The target is a putative IclR-family transcription regulator from Actinomycetota.

Target sequence: MDETEGRARPSALLGPVPRGRATAGDDGAKLNQSVRKAITLLRATADDPGANVSSLARAAGLPRATALRMIQTLEQEGFLLRVAGDDRVLIGPELLRLARGSDASLVLLEAARPVLGDLVAAVKETGTLSVVAPDGGLDLVHQVDAPHHLRPQSWVGQRFPLHASASGKVLLATFDDEQLEHFLREPLERLTPSTIATATELRVDLRRVRDRGHALCIDEAEEGLSGVATGIYGPAEELVGVLTVSGPTQRLSGHRATQAADQVGLAAGRIESALQRGRDRARAL

Starting minibinder: SRIRARFRRRVRAIRRAYWRKLSRLQERLRRLERAERRTGDPELRAKLFDAIVLVEHRMYVLFFKYQRALEKARERYEEEVAAAQ

Backbone model:
């Protein structure tokens, strides 16, 4: 079967992480404060990538000099990284190794969660959110199934061939000629008789995606399964995520696929508006 | 306008530079992942896993720098628009 296909990396569940964060009062007499402060620095960095040392010191309740020494220790152990020529701090490779399959942007997910719920209620098919990952691919981070799904499958944390998924086609449609040529150096896997498995056919389909503003995937990943997807864009017109509706081809074809595409487009616009409002509030602070 | 055209040229340059670096990392990651799947040697598999994590982290840092560059370009554009009314 497909057991040898590139598995999506396991991901932590995208819901809240109910670890023992410092939500309770600090009992400093019985806990190691240096470990607690180091964990606070790690959490603050993960929550705000690129925060400066002064911000991190405030989050940890430390004098700046003390925070800097702790950051240097964490950096030597590979848990943090300081950006050269800038006083900004990122998560280091050791923390990523331990966490392998790191979560997608919580800001995008938070904005999208209610919108995806509304979209699924309106179209009555499975909805998903994918985010653009640092490796240049898409991570499927949230899924809402329609109520009448008899055997729902969770796709969260899995990756699909870009040429054979509606979300992947949205990403590929953003590629310029050089990017697309690079992608096409690898063969296009045929998953069904309907899979677009040649460069010529894929280029034609991607032009259609650009022209109409959404991607269609009809029986191409699995016979009887179809999808409609639209991109979510940031202020520099960069793709930040992809919103997808998937269901049986008989329900998601022809006129119904067009209606679903309209609904997905409206939903993507709502998410973009919510992201813009968040940026405006952050700048005002 | 001329201000908007400059902004789009700057964004294109940022995206092209980012993509060139990303594509090299993607090629390296693909090779490491294939080697990791093929080997039966647990010690080599562990070393390959560590190498994969380092490449993924380089992609993470590159992504942050790319997003920061886009943000700076947007801020500059907004300042130029405000100055020109």
């Amino acid at each position: 079967m497909d057991e040898t296909e590139g598995r999506a990396r396991p991901s932590a569940l995208l819901g809240p992480v109910p670890r023992g964060r410092a939500t309770a009062g600090d009992d400093g007499a019985k806990l190691n404060q240096s470990v607690r402060k180091a964990i606070t620095l790690l959490r603050a960095t993960a929550d705000d990538p690129g925060a400066n040392v002064s911000s991190l010191a405030r989050a940890a309740g430390l004098p700046r000099a003390t925070a800097l020494r702790m950051i240097q220790t964490l950096e030597q152990e590979g848990f943090l990284l300081r950006v050269a020529g800038d006083d900004r701090v990122l998560i280091g490779p050791e923390l990523l190794r331990l966490a392998r399959g790191s979560d997608a942007s919580l800001v995008l997910l938070e904005a999208a969660r209610p919108v995806l719920g509304d979209l699924v209620a309106a179209v009555k098919e499975t909805g998903t959110l994918s985010v653009v990952a640092p490796d240049g691919g898409l991570d499927l981070v949230h899924q809402v199934d329609a109520p009448h799904h008899l055997r729902p499958q969770s796709w969260v944390g899995q990756r699909f061939p870009l040429h054979a998924s509606a979300s992947g086609k949205v990403l590929l449609a953003t590629f310029d000629d050089e990017q697309l040529e690079h992608f096409l150096r690898e063969p296009l896997e045929r998953l069904t008789p309907s899979t677009i498995a040649t460069a010529t056919e894929l280029r034609v389909d991607l032009r259609r995606v650009r022209d109409r503003g959404h991607a269609l995937c009809i029986d191409e990943a699995e016979e009887g399964l179809s999808g409609v997807a639209t991109g979510i864009y940031g202020p520099a017109e960069e793709l930040v995520g992809v919103l997808t509706v998937s269901g049986p081809t008989q329900r998601l074809s022809g006129h119904r696929a067009t209606q679903a595409a309209d609904q997905v487009g409206l939903a993507a616009g709502r998410i973009e508006s919510a992201l813009q409002r968040g940026r405006d509030r952050a700048r005002a602070l | 306008s001329r201000i908007r055209a400059r902004f789009r040229r700057r964004v294109r340059a940022i995206r092209r530079a980012y993509w060139r670096k990303l594509s090299r990392l993607q090629e390296r990651l693909r090779r490491l992942e294939r080697a990791e799947r093929r080997t039966g040697d647990p010690e080599l598999r562990a070393k390959l896993f560590d190498a994969i994590v380092l490449v993924e982290h380089r992609m993470y840092v590159l992504f942050f720098k790319y997003q920061r560059a886009l943000e700076k370009a947007r801020e500059r554009y907004e300042e130029e628009v405000a100055a020109a009314q």

All structures and binding outcomes described here were computed, and none was measured.

## Round 1: L22A/E56Y

L22A/E56Y was predicted to be severely damaging. L22, on the binder's first helix, had rested against target D135, while E56, on the second, had no stable contact. The variant could not be placed reliably on the target. Shrinking the leucine may have removed useful packing, or the bulky tyrosine may have fitted poorly. Both were dropped.

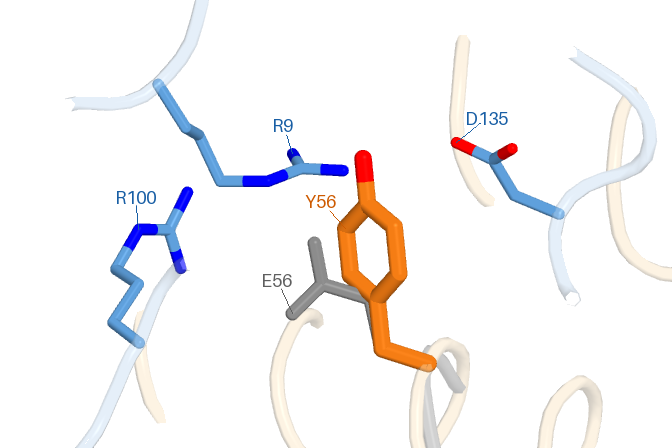
E56Y overlaid on the earlier pose near target R9, R100 and D135, with the old side chain gray, the new one orange and target residues blue. Only one of the repeated predictions is pictured each time, with dashes for its possible hydrogen bonds; the description keeps to bonds found in a majority of the models.

## Round 2: E78L

E78L, on the second helix, ranked about level with the starting design. The glutamate had formed a salt bridge with target R283, and the leucine packed against that arginine in a shifted pose. Nonpolar contact could apparently stand in for the charge pair, but without a gain, E78 stayed.

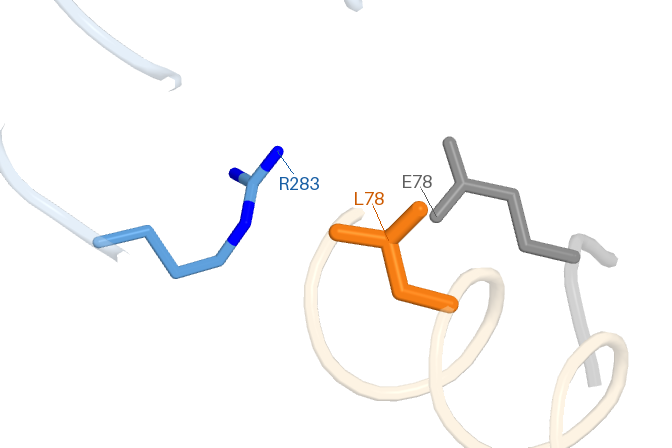
E78L beside target R283.

## Round 3: Q26N/R30Y

Q26N/R30Y was predicted to bind worse and was discarded. On the first helix, Q26 had hydrogen-bonded to the backbone of target D135, and R30 had lain against target E186. The variant's pose was uncertain. Asparagine may have been too short for that bond, and tyrosine lacks arginine's attraction to an acidic neighbor.

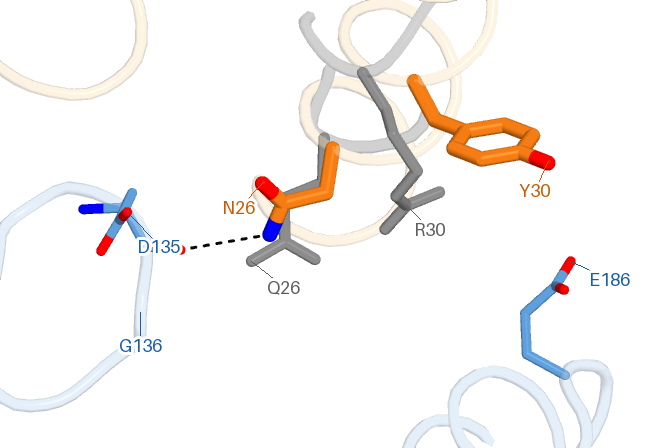
Q26N/R30Y with target D135, G136 and E186.

## Round 4: V53L

V53L ranked better and became the best design so far. The valine, on the second helix, had made no lasting contact, whereas the longer leucine reached target P10. The pose shifted, and binder Y60 settled against target P134. Added hydrophobic contact with these prolines plausibly explained the gain.

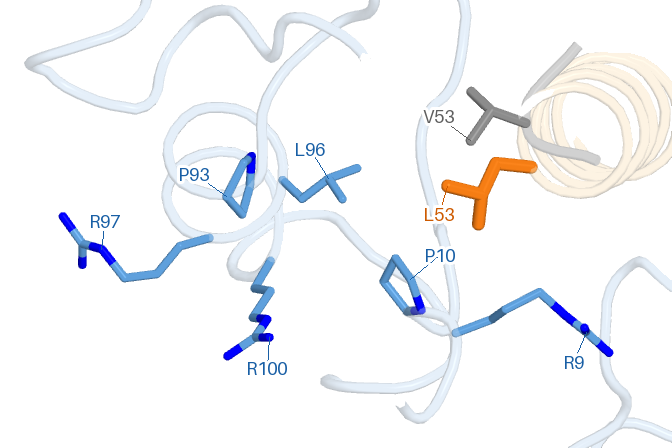
V53L among target R9, P10, P93, L96, R97 and R100.

## Round 5: R8A/K65P

R8A/K65P was predicted to bind far worse than the best design so far and was dropped. Alanine removed the salt bridge from binder R8 to target E237. Position 65 had no persistent contact either way, but proline tends to disrupt helices. Binder E33 also lost a salt bridge to target R9, while binder Y18 gained a hydrogen bond to the backbone of target P134. Either mutation could have caused the decline.

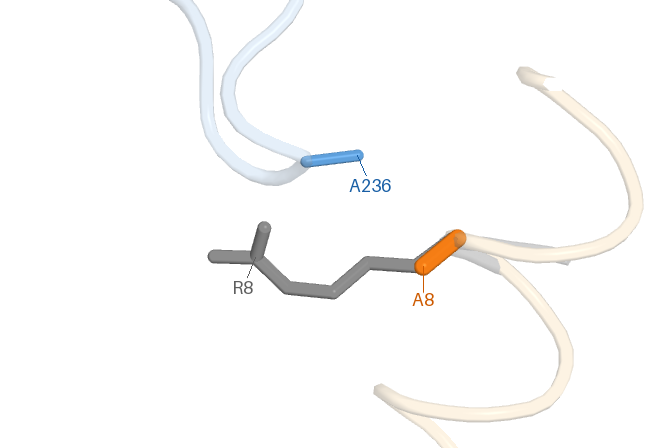
R8A near target A236, with the old binder overlaid on the new pose.

## Round 6: E33K/K47R

E33K/K47R was predicted to be advantageous, and both mutations were kept. Reversing the charge at position 33 on the first helix removed the salt bridge to target R9, and neither new side chain held a contact. As the pose shifted, binder L70 gained packing against target A236 and binder Y60 left target L13. These contacts did not clearly explain the improvement.

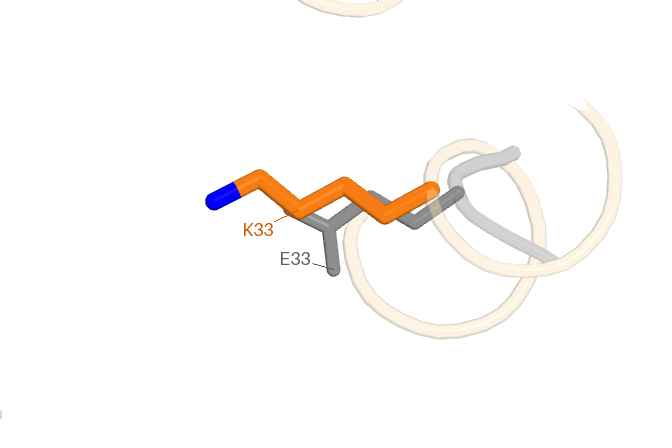
E33K, with the old binder overlaid on the new pose and no target residue close enough to draw.

## Round 7: A46L/F63L

A46L/F63L ranked worse and was set aside. Position 46 made no consistent contact in either form. F63, on the second helix, had covered target V132 and P134, but leucine reached only P134. The smaller hydrophobic footprint may have been the cost, although the shifted pose added contacts from binder Q26 to target H182 and binder D50 to target V83.

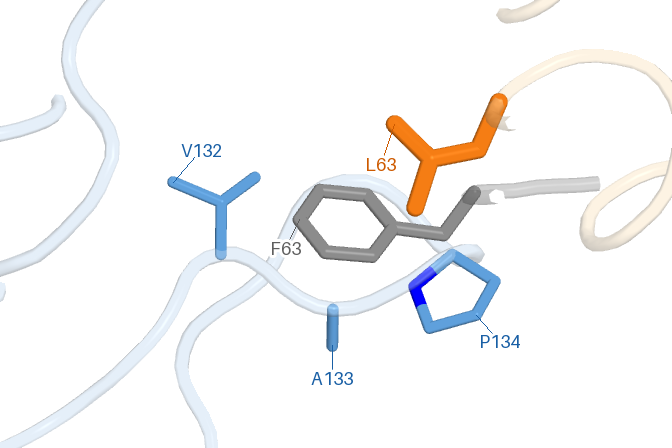
F63L with target V132, A133 and P134.

## Round 8: F64Y/R74E

The predictions rated F64Y/R74E highly damaging, so neither mutation was kept. Position 64 had no steady partner before or after. Like the arginine, E74 lay against target P235, and it added a salt bridge to target R279. The pose moved, bringing binder Q26 to target H182 and binder E78 against target R283, but separating binder L70 from target A236. That lost packing may have outweighed the new contacts.

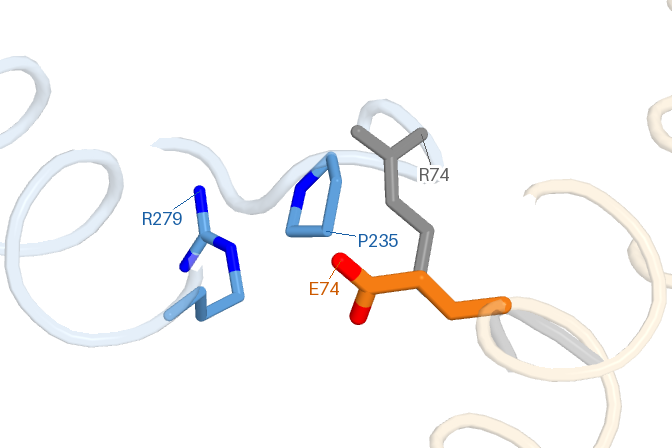
R74E near target P235 and R279, with the old binder overlaid on the new pose.

## Round 9: R47E/F63L

R47E/F63L ranked far below the best design so far and was discarded. No dependable pose emerged. R47 had lacked a stable contact, while F63 had packed on target V132 and P134. This second setback involving F63L suggested that the aromatic ring mattered, though the charge reversal could also have contributed.

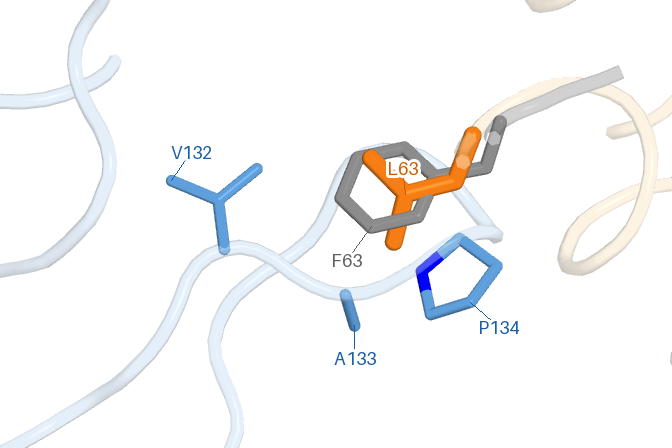
F63L overlaid on the earlier pose beside target V132, A133 and P134.

## Round 10: H57F

H57F was predicted to be tolerated, with no gain, so H57 stayed. This second-helix histidine had hydrogen-bonded to the backbone of target I91 and packed against target I91 and L96. Phenylalanine, whose ring lacks polar atoms, kept none of this. In the shifted pose, binder R4 lost its salt bridge to target E237, and binder R74 approached the like-charged target R283. Why these losses cost so little was unclear.

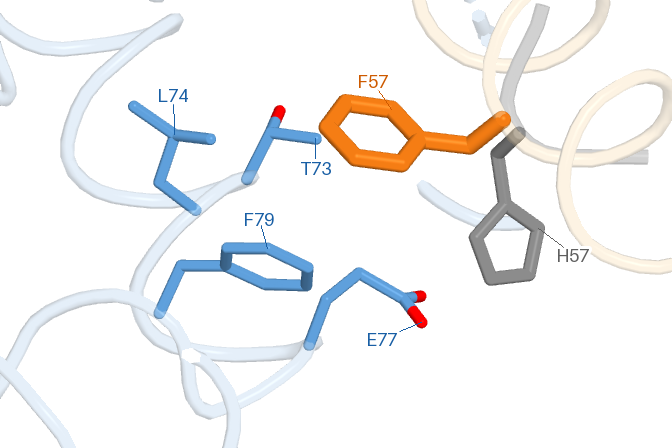
H57F near target T73, L74, E77 and F79, with the old binder overlaid on the new pose.

## Round 11: Q26A/L48V

Predicted binding was far worse with Q26A/L48V, which was dropped. The variant had no reliable pose. L48 had held no regular contact, but Q26 had hydrogen-bonded to the backbone of target D135, something alanine's side chain cannot do. Together with round 3, this suggested a need for glutamine's reach, though neither round isolated it.

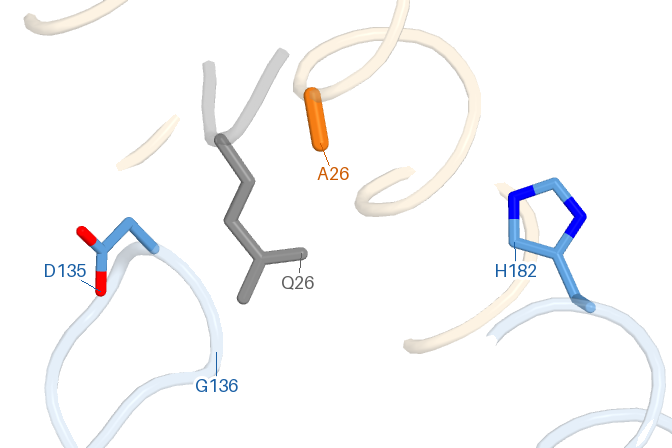
Q26A with target D135, G136 and H182.

## Round 12: W19F/R74Y

W19F/R74Y was predicted to bind better and was carried forward. Both positions kept their partners, with F19 against target Q179 and Y74 against target P235. The pose shifted, and binder R4 lost its salt bridge to target E237. Aromatic rings pack well on proline, and the smaller ring at 19 may have fitted more easily, but neither mutation could be credited alone.

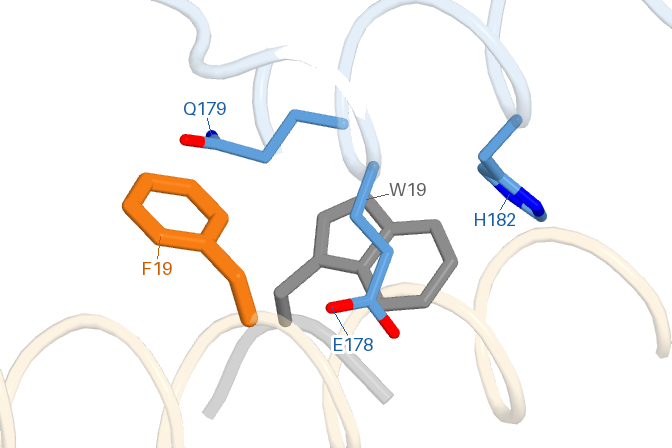
W19F beside target E178, Q179 and H182.

## Round 13: V61A

V61A left the ranking essentially unchanged and was not adopted. The valine, on the second helix, had only grazed target A46. The alanine touched target P49, while binder Y60 lost contact with target R100. Side-chain size seemed to matter little in this exchange.

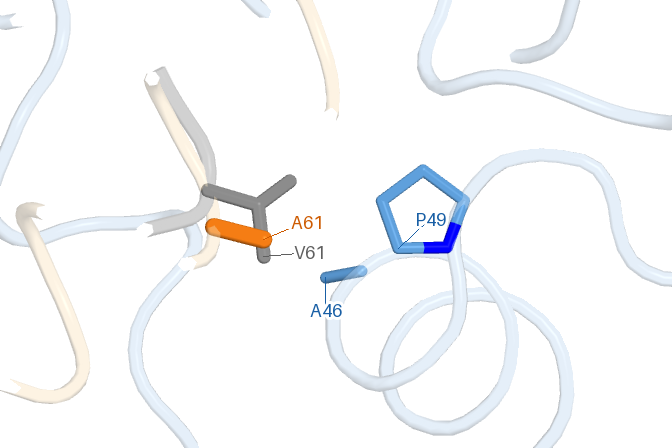
V61A near target A46 and P49.

## Round 14: S23A/E27D

S23A/E27D ranked better, giving a new best design so far. On the first helix, S23 had packed against target H182, which E27 had only brushed. A23 kept that packing and added a hydrogen bond through its backbone. D27 packed against and hydrogen-bonded to H182, and formed a salt bridge with target R185. Binder Q26 also met H182, though binder Y60 left target R100. The smaller side chains probably allowed a snugger fit around the histidine.

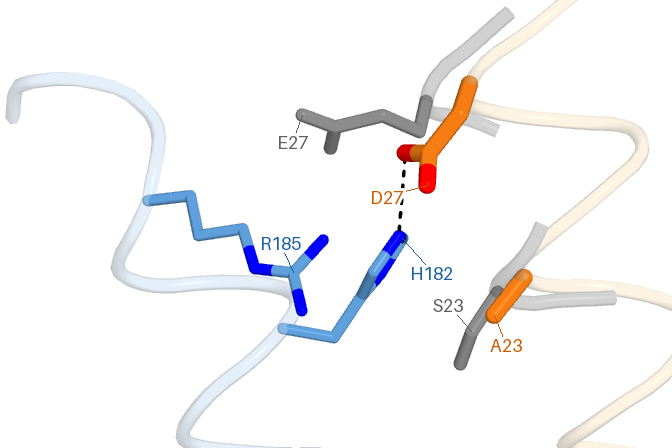
S23A/E27D with target H182 and R185.

## Round 15: R15K/M59F

R15K/M59F was predicted to make little difference and was not kept. R15 had hydrogen-bonded to the backbone of target T174. In a shifted pose, the lysine instead bonded to the backbone of target A236 and E237 and lay against E238. F59 kept methionine's contact with target D135 and added P134. The extra contacts brought no evident net benefit.

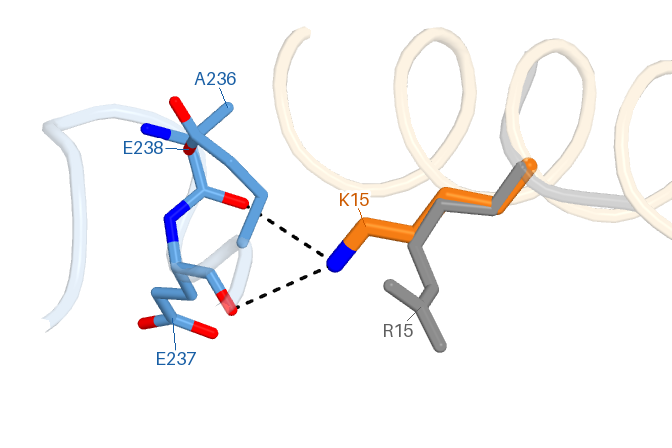
R15K near target A236, E237 and E238, with the old binder overlaid on the new pose.

## What the target wants

The best design overall came from round 14 and carried W19F/S23A/E27D/E33K/K47R/V53L/R74Y. It ranked far above the start, with a confidently predicted interface.

Final sequence: SRIRARFRRRVRAIRRAYFRKLARLQDRLRRLKRAERRTGDPELRARLFDAILLVEHRMYVLFFKYQRALEKAYERYEEEVAAAQ

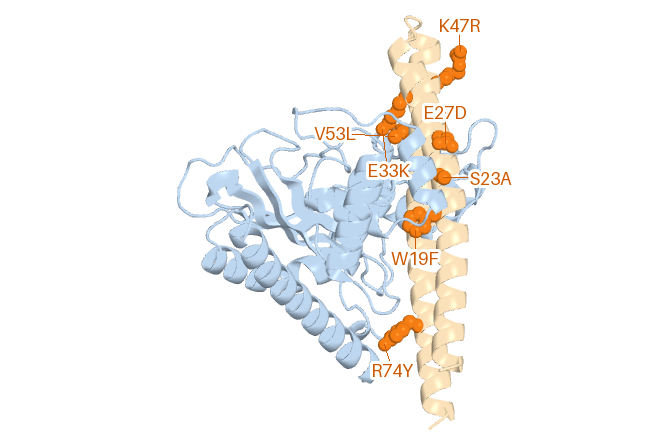
The final complex, with the target pale blue, the binder pale orange and side chains that differ from the start as orange spheres.

On the binder's first helix, the predictions favored basic residues facing acids: R8 with target E237, R16 and R20 with target E178, and R30 with target E186. They also favored F19 against target Q179, compact A23 and acidic D27 around target H182 and R185, and Q26 reaching the backbone of target D135.

On the second helix, they favored hydrophobic and aromatic side chains: Y60, F63 and F64 across target L96, R100 and V132 to P134, and L70 and Y74 on the target loop from P235 to E238. Leucine outranked valine at 53, although its contact with target P10 was absent from the final model. Positions 57, 61 and 78 tolerated the substitutions tried.

The predictions argued against shortening Q26, replacing F63 with leucine, stripping the side chains of R8 or L22, and placing proline within a helix. Each was tried only alongside another mutation, so these cautions remain inferences.